# Fitting a minibinder to TusD

How does a small helical protein hold on to a surface that mixes oily side chains with charged and polar ones? It must cover the nonpolar parts without crowding them, and offer partners to polar groups that it shields from water. Here the problem is posed by the sulfurtransferase TusD from Planctobacterium marinum, and the binder has 65 residues. All structures are modelled rather than measured, so every effect on binding is a prediction.

The target sequence is MDMKTFLLLVTSSPTASANCWSALAFANAAAKEHNVIVFFYGEGIHNANSFMQPPGDELNHYKAWQQLADSHRVKLLVCATAAIKRGVITLDDAEIAHAFNLKAPFEAGGLAEFSQLTQTSDHLIQF

The starting binder is MSKKERIKKLKREVKEFKEKNGLPRLKAAIEALKDLKDEDAILALLSGMMNMNMEEAERRRRARQ

In the starting model, binder L36, A41, A44 and L45 gather around target F26. On one side, binder A32 and D35 meet target H123, while D38 and D40 pair with target K32. On the other, binder N51, M52 and E55 approach target N19. Each trial mutates the parent, meaning the best design so far, and is compared with it.

## Helix 3 and the loop before it

Will the target be bound less tightly after V14I+M52R? No, more tightly, the prediction says. In helix 3, M52 lies against target N19 and F127, whereas R52 rests on Q126, perhaps a good neighbour for its long, polar-tipped side chain. Binder K37 and M49 lose their contacts with target M1 and F127, respectively. Position 14, in helix 1, stays off the interface, but neither mutation is tested alone. Both are carried forward.

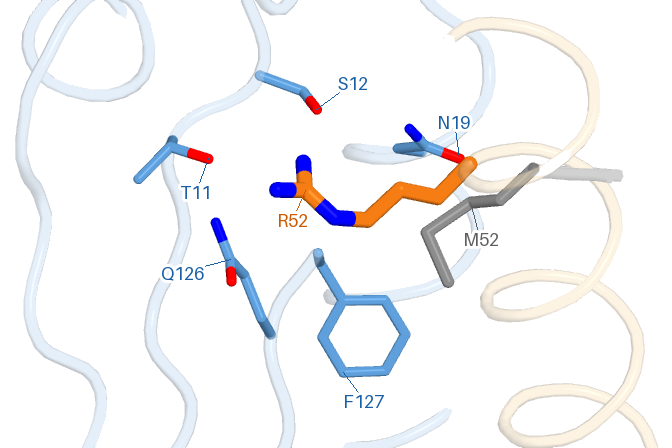
M52R near target N19, Q126 and F127, with the old side chain gray, the new one orange and target residues blue. Here and below, any dashes link polar atoms that lie close in one sampled model; the text counts only contacts that most of the models share.

Does the R6E+K37S variant outperform the parent at binding? No, it is predicted to underperform badly. R6 in helix 1 has no lasting target contact, and loop residue K37 only grazes target E33. The variant cannot be placed reliably on the target. Removing positive charges may matter, but such sparse contacts leave the cause open.

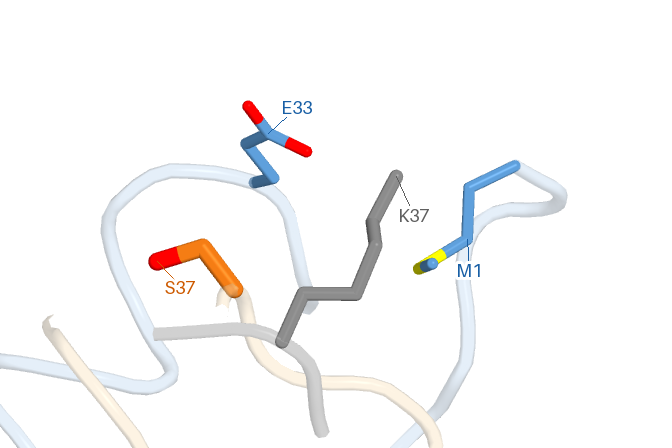
K37S near target M1 and E33.

What would you predict for complex formation with L10Q+D38N? It is predicted to be strongly disfavoured. Loop residue D38 forms a salt bridge with target K32, which neutral asparagine cannot keep, and binder N51 switches its hydrogen bond from target N19 to S22. The lost charge pair is a plausible cause, though Q10, away from the target, could also unsettle helix 1.

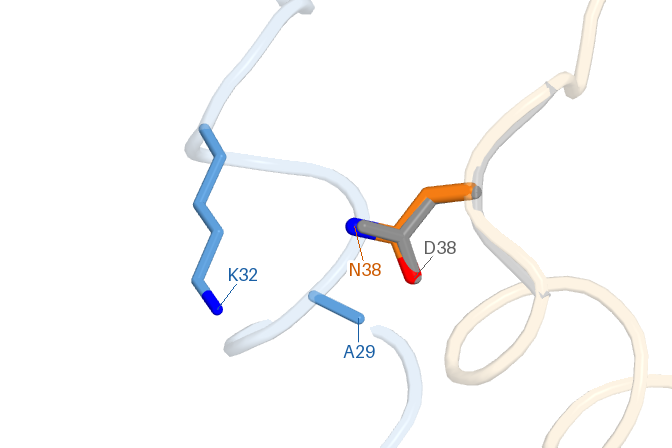
D38N near target A29 and K32.

With G48E+N51T, is binding tightened or loosened? Much loosened, by the look of the model. E48 hydrogen-bonds to target N19 and S22, which glycine only brushes, and binder D40 regains its salt bridge to target K32. But T51 loses the hydrogen bond to N19, binder R52 leaves target Q126, and binder E55 lets go of target S17. The new bonds may come at the cost of displacing their neighbours.

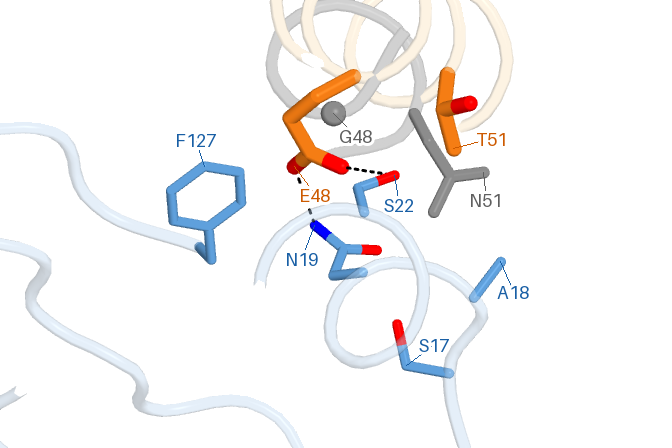
G48E+N51T near target N19, S22 and F127.

## Helix 2 and the adjoining surface

Is the target held less tightly after E31D+A32L? Yes, far less tightly in the prediction. Residue 31 skims target H123 in either form. A32 sits against H123, and leucine extends to target F6 and I125 as well. More contact need not mean a better fit: helix 2 may lack room for the bulk, or suffer from aspartate, a poorer helix former than glutamate.

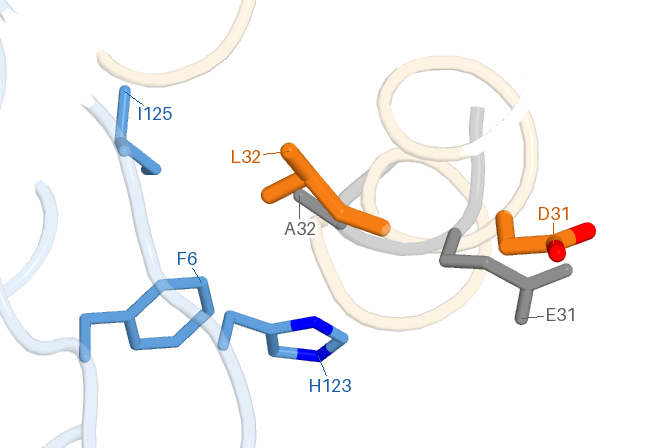
E31D+A32L near target F6, H123 and I125.

Does D35G+K37R outperform the parent? No, its computed binding is far poorer, with no dependable placement. In the parent, D35 lies against target K4 and H123, hydrogen-bonds to H123 and makes a backbone hydrogen bond with target H34. Glycine removes that side chain and makes the end of helix 2 more flexible, a likelier culprit than the charge-preserving K37R.

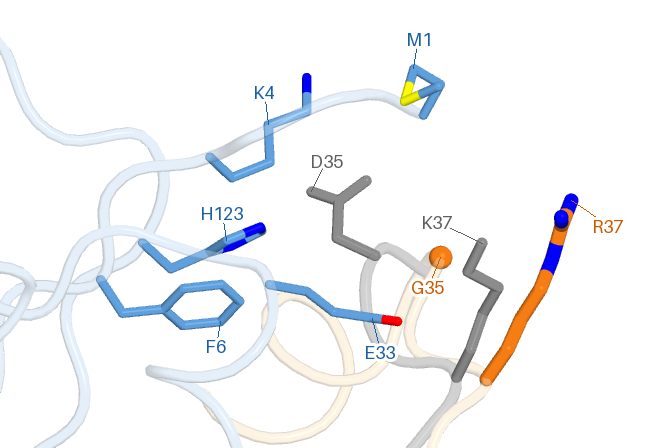
D35G+K37R overlaid on the parent's pose, near target K4, E33 and H123.

How should K37Y+A41L affect complex formation? It is predicted to be heavily disfavoured, and the binder's position becomes uncertain. A41 in helix 3 nestles against target F26, A29 and A30, where leucine probably cannot fit. Tyrosine also replaces the charged lysine beside target E33, so the blame may be shared.

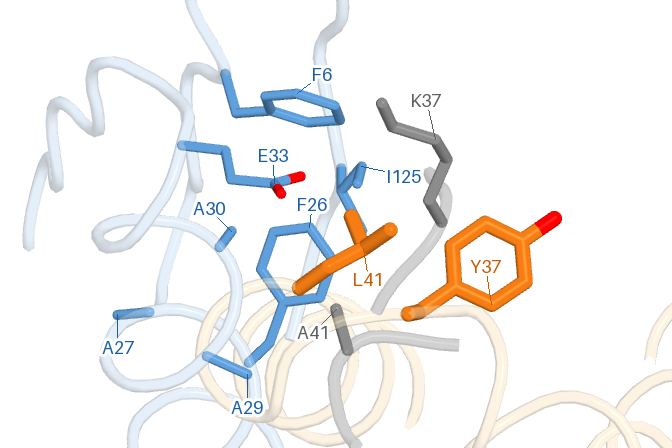
K37Y+A41L overlaid on the parent's pose, near target F26, A29, A30 and E33.

Does A44L+R52L tighten or loosen binding? It appears to loosen it greatly, and the model finds no convincing arrangement. The parent's A44 lies against target A25 and F26, and its R52 against Q126. Leucine could crowd the first site while lacking the reach and polarity for the second.

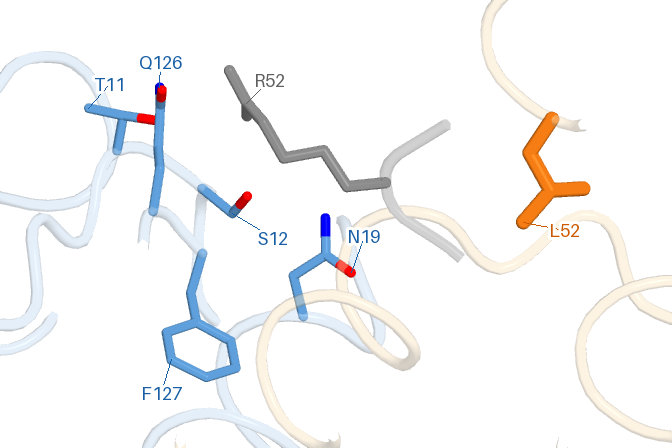
R52L overlaid on the parent's pose, near target Q126 and F127.

Will the target be bound less tightly after A28F+A32Y? Yes, much less tightly, as modelled. In helix 2, F28 loses alanine's faint touch on target L124. Y32 spreads over target H123, L124 and I125 and hydrogen-bonds to the L124 backbone, while binder K37 regains target M1. As with leucine, a larger residue 32 adds contacts within a poorer design, hinting that this position favours a small one.

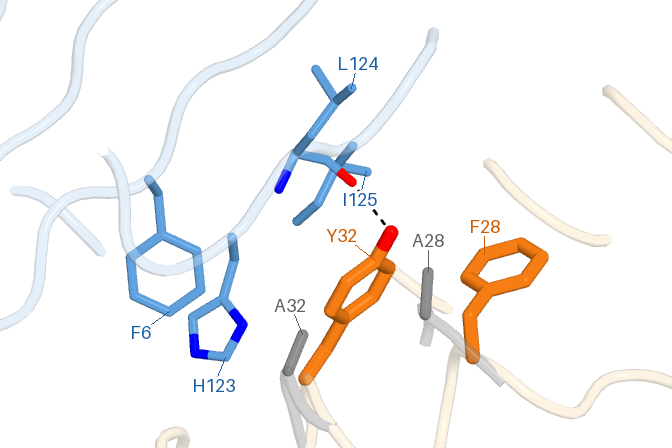
A28F+A32Y near target H123, L124 and I125.

Does the D35G+N51H variant outperform the parent? No, it is expected to fall far short, and its placement is unreliable. The D35 side chain that holds target H123 is gone again, and a bulkier ring replaces the N51 amide that bonds to target N19. Disturbing both polar ends of the interface may be too much.

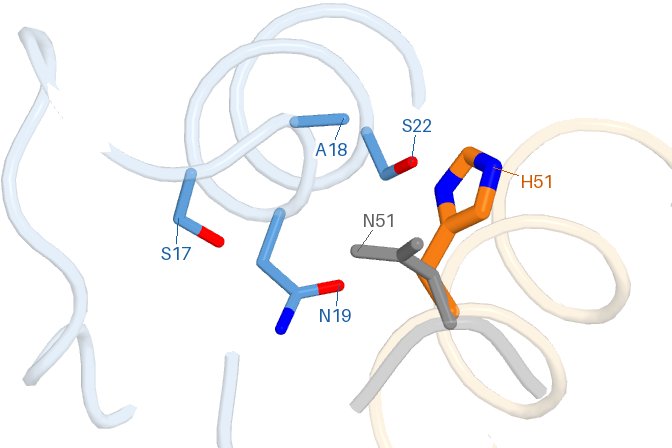
N51H near target S17, N19 and S22.

What do you expect of E31D+D35S for complex formation? It is predicted to be disfavoured, though less severely than with the glycine variants. S35 keeps the hydrogen bonds with target H34 and H123 but loses K4, while binder A32 gains target I125. D31 still only skims H123. A small polar residue seems to do part of aspartate's job, lacking its charge beside the lysine.

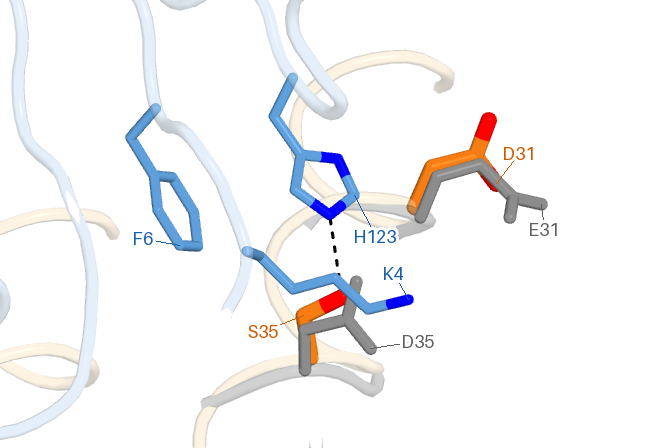
E31D+D35S near target K4, F6 and H123.

## The loop leading into helix 2

With R25P+L26N, is binding tightened or loosened? Greatly tightened, by the look of the prediction. R25 only grazes target Q126, neither new residue contacts the target steadily, and binder E55 loses its hydrogen bond to target S17. The contacts do not explain the gain. Proline restricts the backbone and asparagine suits turns, so the pair may help the loop hold a useful shape. Both join the parent, which already carries V14I+M52R.

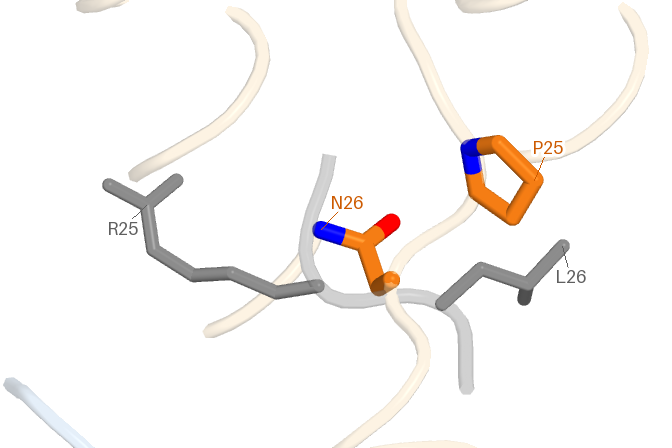
R25P+L26N with the old binder overlaid on the new pose and no target residue close enough to draw.

## Around target H123, F26 and N19

Is the target bound less tightly after D35Y+R52A? Yes, far less tightly, according to the model. Y35 still touches target K4 and H123 but forfeits aspartate's hydrogen bonds. R52, which in this parent lies along target Q126 and F127, becomes an alanine with no steady contact. Either loss could account for the result.

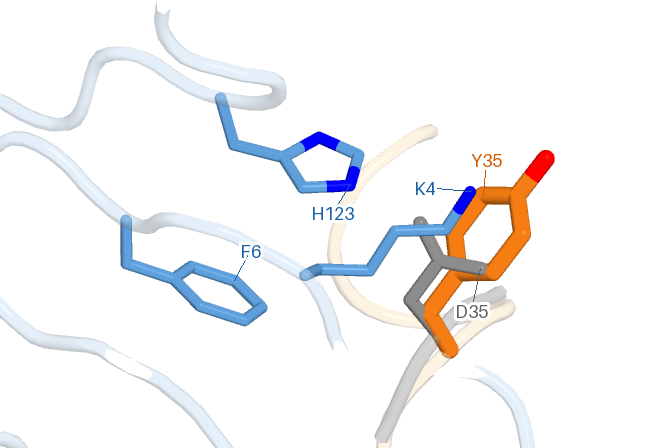
D35Y near target K4, F6 and H123.

Does A44Q+G48T outperform the parent at binding? No, it is predicted to underperform by a wide margin. Q44 meets target A25 and F26 just as alanine does, and T48 presses on target F127, which glycine only brushes. The contacts reveal little harm, but larger side chains on successive turns may prevent helix 3 from settling close.

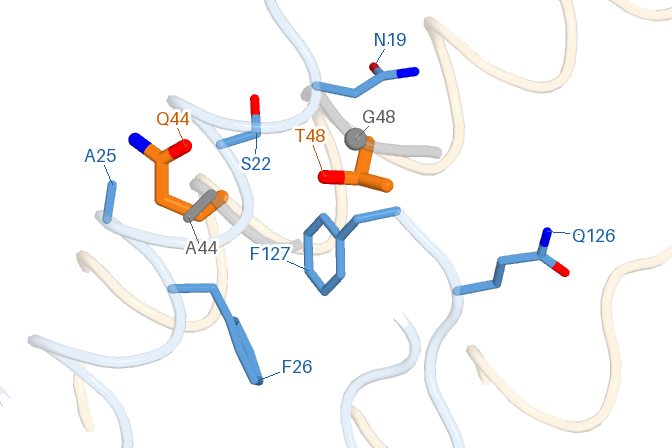
A44Q+G48T near target A25, F26 and F127.

What is your forecast for complex formation with D38Y+N51H? It is predicted to be strongly disfavoured, with no trustworthy pose. Tyrosine cannot reproduce the salt bridge from D38 to target K32, and histidine may not match the way N51 lies against and hydrogen-bonds to target N19. Both suspicions agree with the earlier mutations at these positions.

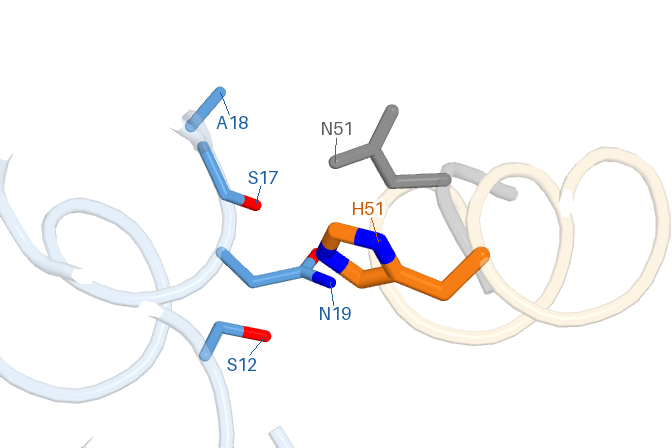
N51H overlaid on the parent's pose, near target S17, A18 and N19.

With D35W+L36I, is binding tightened or loosened? Sharply loosened, the model suggests. In the loop, I36 keeps leucine's contacts with target F6 and F26. W35, like tyrosine before it, touches target K4 and H123 without the hydrogen bonds. That points to position 35, although isoleucine's different branching could contribute.

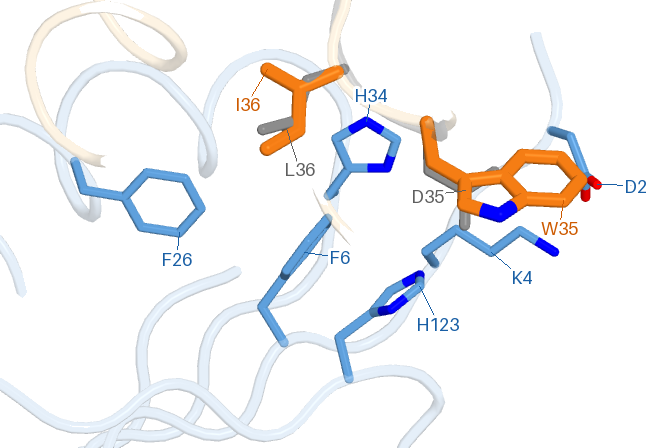
D35W+L36I near target K4, F6, F26 and H123.

Will the target be held less tightly after L36Y+A41F? Yes, much less tightly in the prediction, which yields no settled complex. In the parent, L36 meets target F6 and F26, and A41 meets F26 and A29. Aromatic partners may sound attractive for phenylalanines, but these rings probably overfill the space.

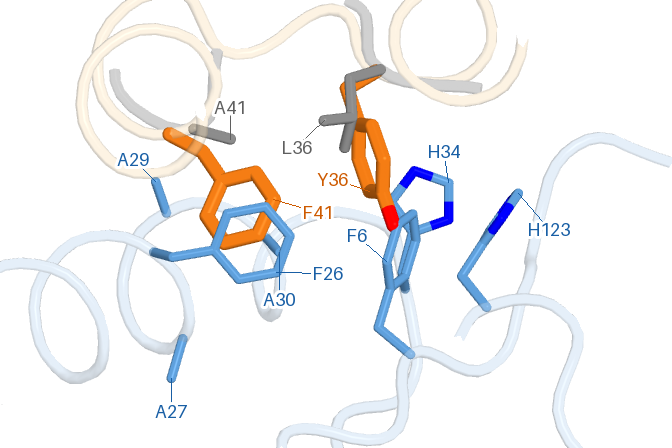
L36Y+A41F overlaid on the parent's pose, near target F6, F26 and A29.

Does the L36A+E55D variant outperform the parent? No, its modelled binding is far weaker and its position doubtful. Both side chains shrink. Alanine probably leaves a gap beside target F6 and F26, while aspartate may be too short to keep the hydrogen bond from E55 to target N19.

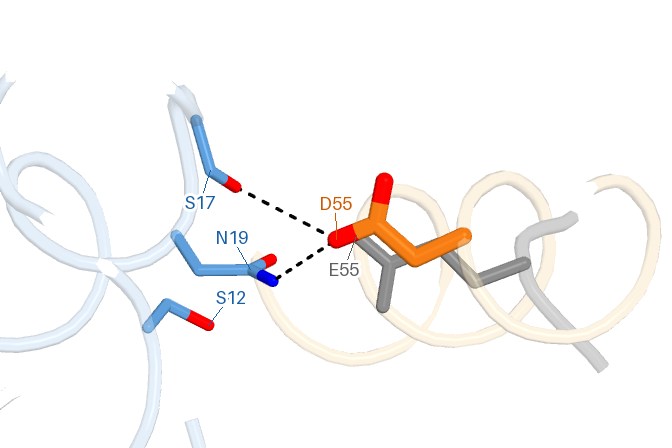
E55D near target S12, S17 and N19.

How do you expect L45Y+G48I to affect complex formation? It is predicted to be strongly disfavoured, again without a reliable placement. L45 fits against target F26 and I125, and G48 passes close to target N19, S22 and F127. Added bulk probably pushes helix 3 away, in keeping with the glutamate and threonine variants at position 48.

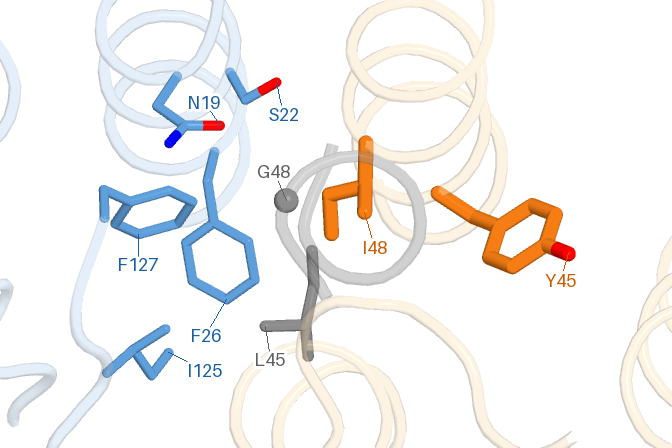
L45Y+G48I near target S22, F26, I125 and F127.

## What TusD asks of a binder

The best design carries V14I+R25P+L26N+M52R. It is predicted to bind far better than the starting design, with a confidently modelled interface.

Its sequence is MSKKERIKKLKREIKEFKEKNGLPPNKAAIEALKDLKDEDAILALLSGMMNRNMEEAERRRRARQ

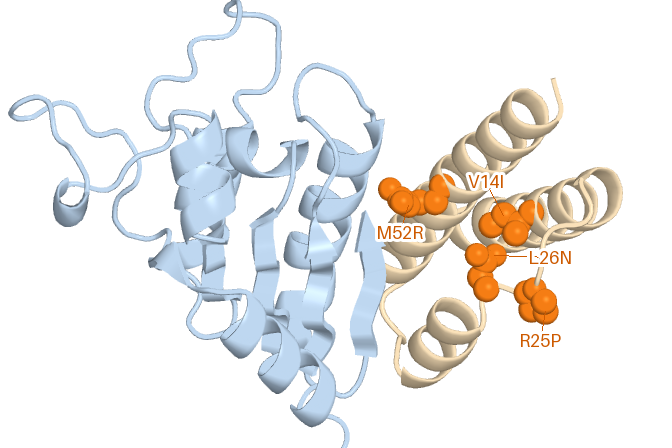
The whole final complex, with the target pale blue, the binder pale orange and side chains that differ from the start as orange spheres.

Because mutations come in pairs, preferences at single positions are inferences. The predictions favour a compact nonpolar centre: binder L36 and L45 against target F6, F26 and I125, with alanines at 32, 41 and 44 and glycine at 48 allowing a close approach.

Around that centre, they favour polar side chains of the right charge and length: binder D35 at target K4, H34 and H123, D38 at target K32, N51 and E55 at target N19, and R52 along target Q126 and F127. They also favour the P25 and N26 pair, which may work through the binder's own shape.

They weigh against enlarging the small residues, reshaping the leucines, removing the aspartates' charges or trading hydrogen bonds for aromatic bulk. On this surface, a close fit seems to count for more than extra contacts.